User: A leucine on one helix of my target, a bacterial putative glutathione S-transferase-related transmembrane protein, meets both a helix and a strand of my 74-residue minibinder.

Target: MNPELDLGIDRVIRAPRKVVWDAWTDPDSLARWWIPAPTVCRVDRLEVRPGGGFVTRMSDDGVAFAPHVDACFLVVEEFKRLVFTTAVDSRWRPANPEPVAMTAEVVFADHADGTDYRVVVRHGDPAARDLHAELGFADGWGGVTDQLARFVESTR

Starting binder: MKELTEKQKKRADKILKKILRKALKEGYEVEVKGMLLNEDVDPPRVNMEVALIKDGEIKSPFVAFLPGIPGLLD

The two are predicted to dock like this:
């Protein structure tokens, strides 16, 4: 991890890796936690394979939906690791989305109490990293990580 | 879900535009399309739906997450 370019979240989630992975990879589950409340999430595409599309929408009122994520999976290691980027969209076009382009690496490791869940979000330059932090990386990614934990810990 | 007061909305808008000062200098307009208050976290968080507009076109909307910033929620 390079702190000048990267931001990260760590969490011990009290559920097995497969359960946490399934919450990521099932579209109905993902929609329940992927965007910080009270903003509503809808999943348009979740093709969990290298080169697959990852497309979500967001809404403030639950009626009008706007684009949220349009990304491409780079690495899929079942129950272990997901990597996706917004620098290449779901149709394999180069992209530079606002506010920043990012590549997210999500790692699921065994822990005595469940899953050692780790996210590293990588940026192309220090200005992009700093802007993401100022726009609420900790509250956004931290918030959805809390929502993920609550979702999987309550649905065992 | 509580709505922010008009005074709170003005403060949030000002804070966001300060964060986005580089984009403003590069000719973007910053439009806040909506604000939602989340009181279920400590400190409370404001979700802001933001659009950056250049040459009359919305480039890509996003959500900013501002925690209980001093003076925001008074």
């Amino acid at each position: 991890m390079n702190p000048e370019l990267d931001l990260g979240i760590d969490r011990v989630i009290r559920a097995p890796r497969k359960v946490v992975w399934d919450a990521w990879t099932d579209p109905d589950s993902l929609a329940r936690w992927w965007i910080p409340a009270p903003t509503v999430c809808r999943v348009d595409r979740l093709e969990v394979r290298p080169g697959g599309g990852f497309v979500t929408r967001m809404s403030d009122d639950g009626v009008a939906f706007a684009p949220h994520v349009d990304a491409c999976f780079l690495v899929v290691e079942e129950f272990k690791r997901l990597v996706f980027t917004t620098a290449v969209d779901s149709r394999w076009r180069p992209a530079n989305p606002e506010p920043v382009a990012m590549t997210a690496e999500v790692v699921f490791a065994d822990h005595a109490d469940g899953t050692d869940y780790r996210v590293v979000v990588r940026h192309g330059d220090p200005a992009a990293r700093d802007l993401h932090a100022e726009l609420g990386f900790a509250d956004g990614w931290g918030g959805v990580t809390d929502q993920l934990a609550r979702f999987v810990e309550s649905t065992r | 879900m509580k709505e922010l007061t008009e005074k709170q909305k003005k403060r949030a808008d000002k804070i966001l535009k300060k964060i986005l000062r580089k984009a403003l200098k590069e000719g973007y307009e910053v439009e806040v399309k909506g604000m939602l208050l989340n009181e279920d976290v400590d400190p409370p968080r404001v979700n802001m739906e933001v659009a950056l507009i250049k040459d009359g076109e919305i480039k890509s909307p996003f959500v900013a997450f501002l925690p209980g910033i001093p003076g925001l929620l008074d």

What surrounds that leucine?

Expert: That is the target's Leu135. The site also includes its proline-rich loop from Ile35 to Thr39, strand residues such as Met58 and Pro67, and the acidic Asp60, Glu98, Glu134 and Asp139. All structures and binding outcomes here are computed predictions, not measurements.

User: Can I order F65M with L66V without worrying about losing binding?

Expert: No, predicted binding drops sharply. Phe65, on the binder's third strand, rests against the target's Pro36, Gly136 and Gly140 and forms a backbone hydrogen bond with Leu135. Binder Leu66 only grazes target Glu134. The variant cannot be placed reliably. A flat ring may suit the surface over those glycines, but either change could be responsible.

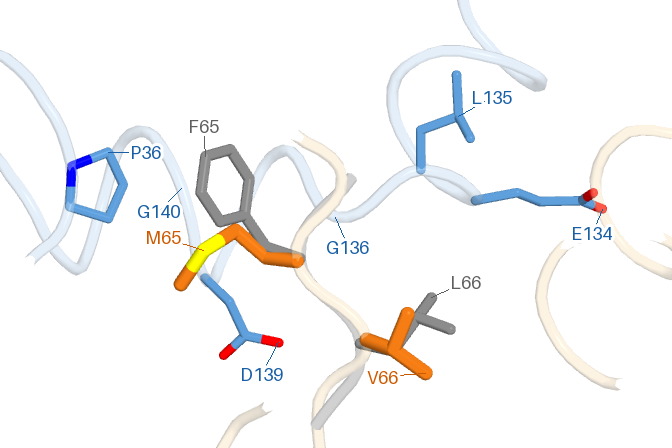
F65M and L66V near target Pro36, Leu135, Gly136 and Gly140, with old side chains gray, new ones orange and target residues blue. The close-ups each come from a single predicted structure, whose polar contacts are dashed; the discussion ignores those that don't recur across predictions.

User: Might N47K make this a weaker binder?

Expert: Not weaker, just about equivalent in the prediction. On the second strand, binder Asn47 hydrogen-bonds to the target's Thr39 and the backbone of Pro36 and Ala37. Lysine keeps those backbone bonds and loses Thr39. Elsewhere, binder Arg45 gains a salt bridge to target Asp139 while binder Asn38 loses its hydrogen bond, so gains and losses may cancel.

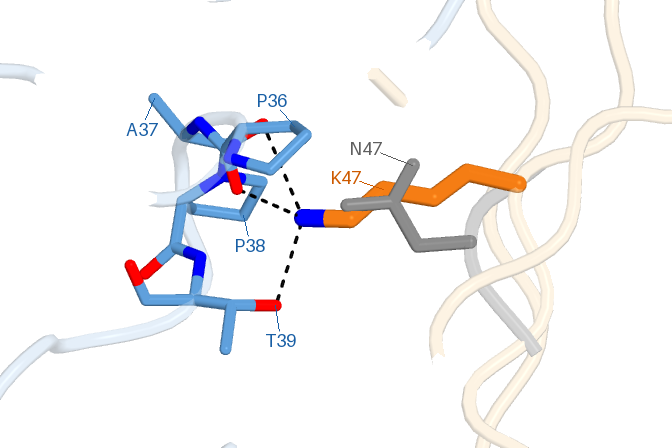
N47K beside the target's Pro36, Ala37, Pro38 and Thr39.

User: How's binding affected by M1Y with V63R?

Expert: It isn't, really, as modelled. At the binder's tip, tyrosine keeps Met1's contact with target Pro38 and also touches Ala37, hydrogen-bonding to its backbone. On the third strand, arginine trades Val63's contact with target Met58 for a hydrogen bond to Thr39 and a salt bridge to Asp60. Binder Asn38 and Asn47 lose bonds to the target's backbone, possibly offsetting the gains.

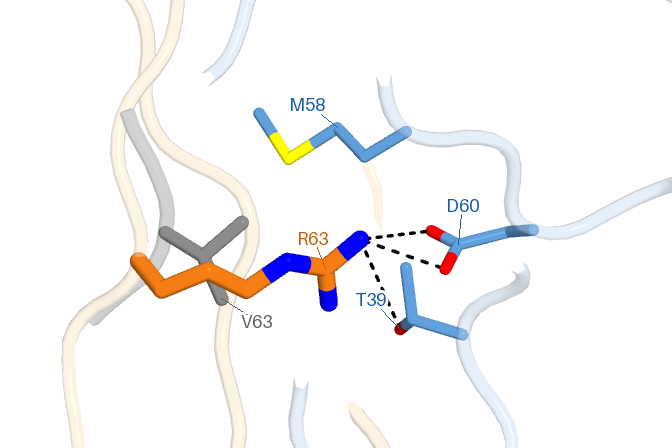
V63R with the target's Thr39, Met58 and Asp60.

User: Does L36Y help or hurt?

Expert: It hurts predicted binding. Leu36, on the binder's first strand, lies against the target's Pro38 and Asp60. With tyrosine, no dependable bound arrangement emerges, so I can only infer that the larger ring fits poorly there.

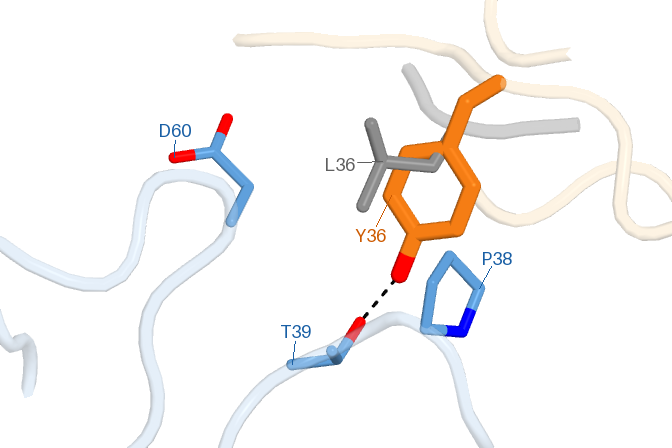
L36Y near the target's Pro38, Thr39 and Asp60.

User: Could L20V with P61F give a tighter hold on the target?

Expert: No, a looser hold is expected. Leu20 on the binder's helix touches target Leu135, and Pro61 on its third strand touches target Pro67. The variant's placement is uncertain. Valine may fall short of the leucine, or phenylalanine may fit awkwardly; their effects cannot be separated.

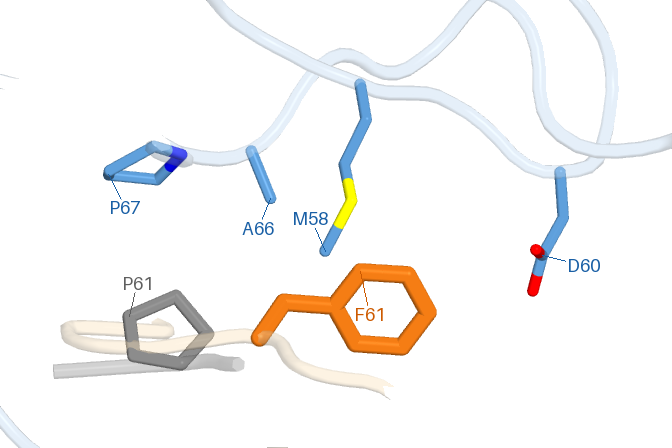
P61F with the target's Met58, Asp60, Ala66 and Pro67.

User: Can I order N38D without losing binding?

Expert: Yes, binding is predicted to hold steady. Asn38, on the binder's first strand, hydrogen-bonds to the backbone of target Ala37, whereas aspartate makes no lasting contact. Binder Asn47 also loses its bonds to the target's backbone, but a salt bridge from binder Arg45 to target Asp139 may compensate.

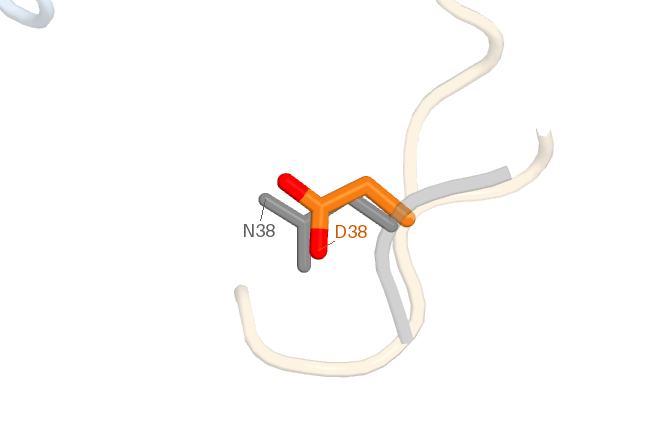
N38D, with the old binder laid onto the new pose and no target residue close enough to draw.

User: I was wondering whether N38L makes it a weaker binder.

Expert: Yes, a weaker one by prediction, with no trustworthy pose. Leucine's side chain cannot hydrogen-bond to target Ala37, but aspartate loses that bond without penalty. The likelier inference is that this position prefers a polar side chain to a greasy one. The starting binder remains the best design so far.

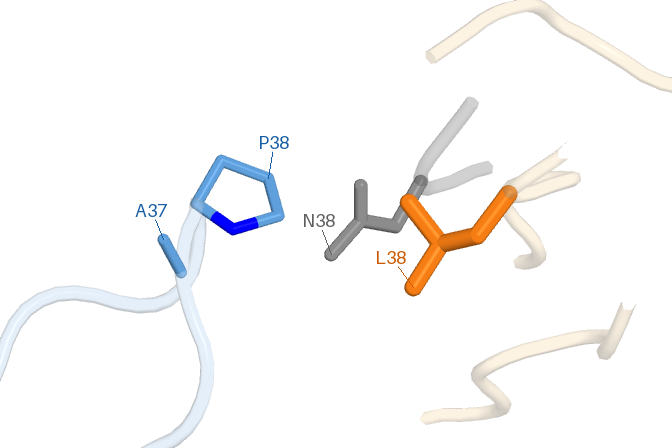
N38L beside the target's Ala37 and Pro38.

User: How's binding affected by F62M?

Expert: Negatively, in the prediction. Phe62, on the binder's third strand, nestles against the target's Glu98, Pro99 and Leu135. Methionine leaves the complex poorly defined. A broad, rigid ring plausibly spans the proline and leucine better than a flexible chain.

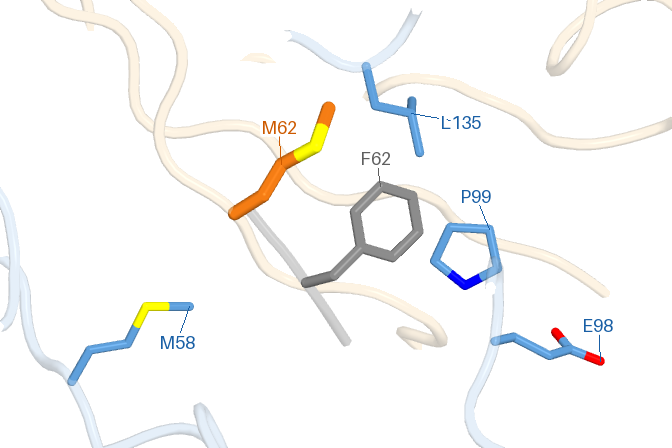
F62M among the target's Met58, Glu98, Pro99 and Leu135.

User: Does L52D help or hurt?

Expert: It is predicted to hurt badly. Leu52, on the binder's second strand, leans on target Glu98. The variant has no reliable placement, but aspartate would replace a nonpolar contact with a negative charge beside another, so repulsion is a reasonable explanation.

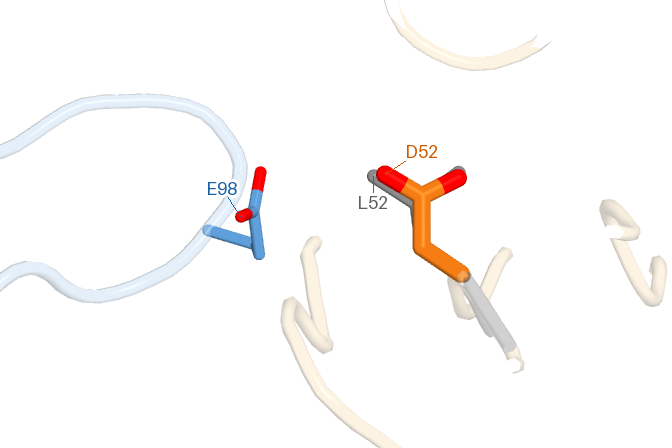
L52D near target Glu98, with the variant laid onto the earlier design's pose.

User: Could E49T with P67R give a tighter hold?

Expert: Yes, a much tighter predicted hold. On the second strand, binder Glu49 sits close to the like-charged target Asp60; threonine hydrogen-bonds to it instead. On the third strand, the binder's Pro67 merely touches target Asp139, while arginine adds a salt bridge. Binder Asn47 loses its bond to target Thr39. Both changes seem suited to an acidic surface, though neither can take the credit alone. Both carry forward in the best design so far.

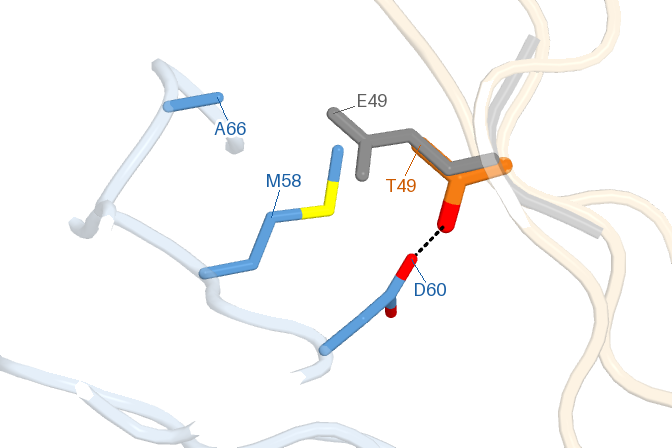
E49T with the target's Met58, Asp60 and Ala66.

User: Can I add N47Q to that design without losing binding?

Expert: Yes, binding is expected to improve. In this design, binder Asn47 hydrogen-bonds to the backbone of target Ala37, and the longer glutamine does the same. Binder Thr49 settles against target Asp60, while binder Phe62, Val63 and Phe65 shed some contact. These shifts don't clearly explain the gain. N47Q joins the best design so far.

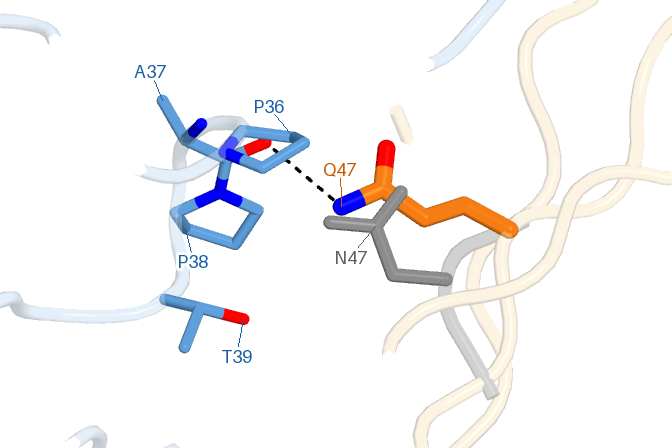
N47Q beside the target's Pro36, Ala37, Pro38 and Thr39.

User: Could you tell me whether R45H weakens the binder?

Expert: Yes, it is modelled as weaker. Arg45, on the binder's second strand, now lies against target Asp139 and forms a salt bridge with it. Histidine, shorter and mostly uncharged, keeps the contact without the bridge. That loss may contribute, though contacts alone don't establish the cause.

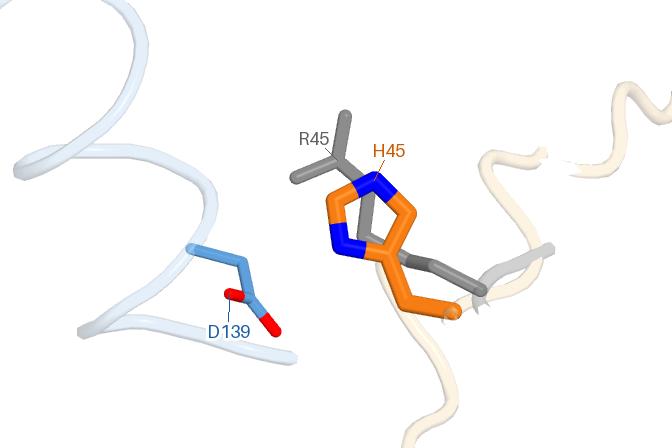
R45H next to the target's Asp139.

User: How's binding affected by L66F?

Expert: Very negatively, as computed. Leu66, on the binder's third strand, only brushes target Glu134, and phenylalanine just skims Glu134 and Asp139. However, binder Ile19 and Ala64 both lose contact with target Leu135. The bulkier ring may disturb how the binder's helix and strand sit around that leucine.

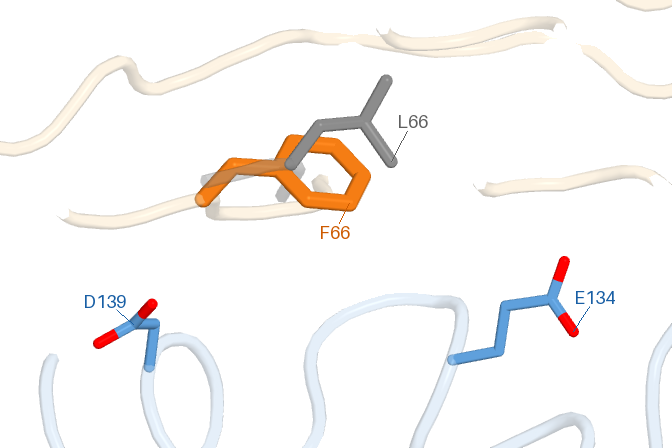
L66F near the target's Glu134 and Asp139.

User: Does R45Y with S60N help or hurt?

Expert: Neither, according to the prediction. Binder Tyr45 stays against target Asp139 without arginine's salt bridge. On the third strand, binder Ser60 touches target Pro67, whereas asparagine touches Pro97. Neither change is carried forward.

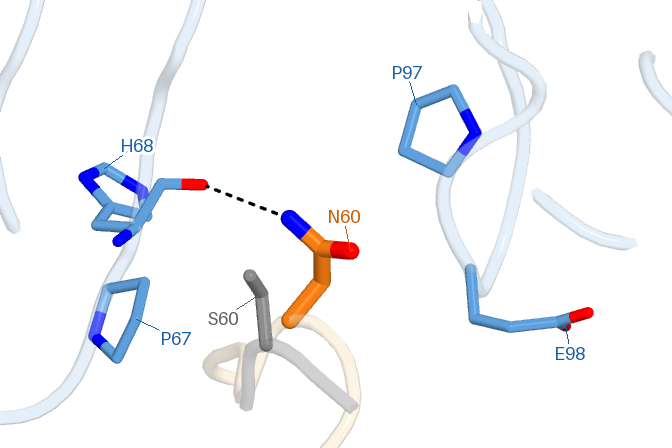
S60N with the target's Pro67, His68, Pro97 and Glu98.

User: Could I19Y with F65W tighten the hold?

Expert: No, the predicted hold is far looser. Ile19, on the binder's helix, meets target Glu134 and Leu135; tyrosine keeps only Glu134. Tryptophan retains binder Phe65's contacts with target Pro36, Asp139 and Gly140 and its backbone bond to Leu135, and adds Gly136. Reduced cover over Leu135 may be the cost, but tryptophan's bulk cannot be ruled out.

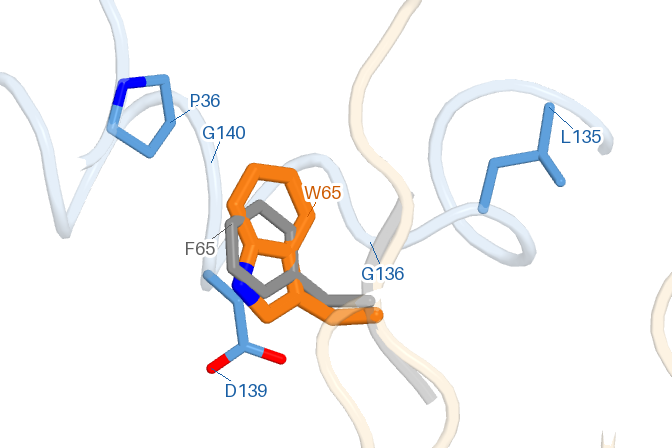
F65W among the target's Pro36, Leu135, Gly136, Asp139 and Gly140.

User: Can I order P61M without worrying about binding?

Expert: Yes, predicted binding improves. Binder Pro61 now rests against target Met58 and Ala66. Methionine keeps both contacts, and its backbone hydrogen-bonds to target His68 and to the backbone of target Pro67. Proline lacks an amide hydrogen, so replacing it plausibly helps the strands pair, although the earlier variant with phenylalanine here cautions against assuming any replacement will do. Binder Lys33 and Ile58 gain contact with target Asp60 and Ala66, respectively, while binder Thr49 leaves Asp60. P61M joins the best design so far.

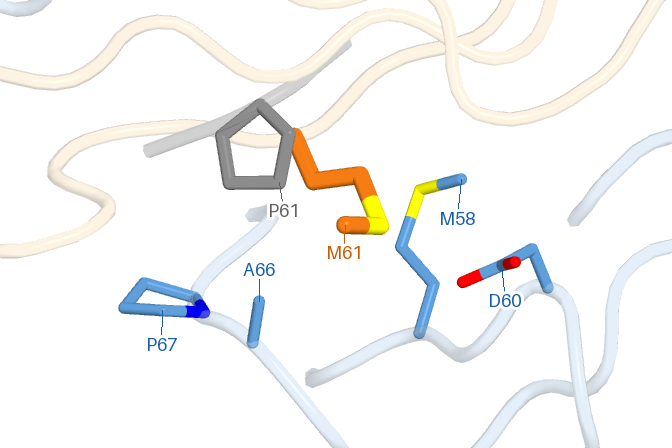
P61M with the target's Met58, Asp60, Ala66 and Pro67.

User: I was wondering whether R45Y alone makes this a weaker binder.

Expert: Not weaker; it is predicted to be about equivalent. Tyrosine again touches target Asp139 without a salt bridge, so losing the bridge cannot by itself explain histidine's result. Perhaps the larger ring compensates with broader contact. The binder keeps Arg45.

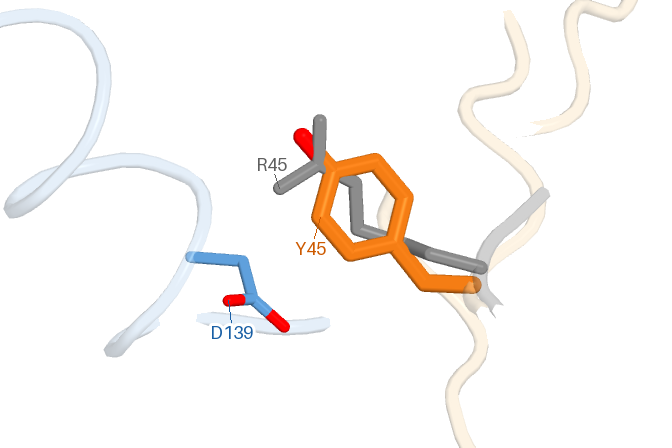
R45Y next to the target's Asp139.

User: Which design is best overall?

Expert: The one carrying N47Q, E49T, P61M and P67R. Its predicted binding is far better than the starting binder's, and its interface is modelled with confidence.

Final binder: MKELTEKQKKRADKILKKILRKALKEGYEVEVKGMLLNEDVDPPRVQMTVALIKDGEIKSMFVAFLRGIPGLLD

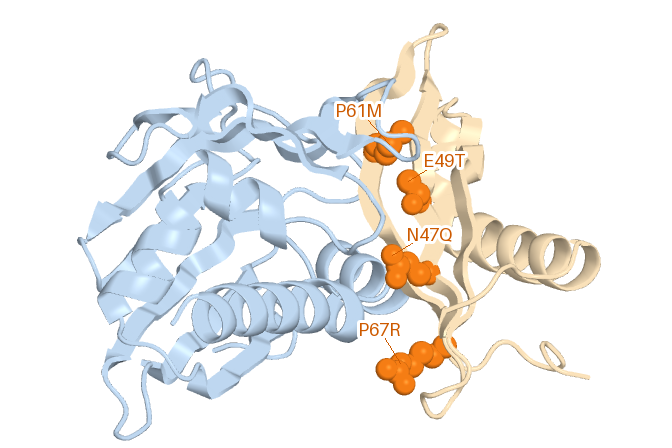
The whole final complex, with the target pale blue, the binder pale orange and side chains that differ from the start as orange spheres.

User: What does this target want from a binder?

Expert: The predictions favor nonpolar cover around target Leu135, supplied by binder Ile19, Leu20, Phe62 and Ala64. The binder's third strand is fastened by backbone hydrogen bonds at Phe65, which lies by target Pro36 and Gly140, and at Met61, which lies by target Met58 and Ala66.

Near the target's acids, they favor neutral or positive binder residues: threonine at 49 near Asp60 together with arginine at 67 facing Asp139, arginine or tyrosine at 45, and leucine at 52 beside Glu98. Along the target's proline-rich loop, they favor glutamine at binder position 47, leucine at 36 and a polar residue at 38.

They disfavor acids at binder position 52 and probably 49, larger rings in place of the leucines at 36 and 66, leucine at 38, histidine at 45, and methionine at 62 and possibly 65. Extra contacts alone do not ensure better predicted binding, particularly when cover over target Leu135 is lost.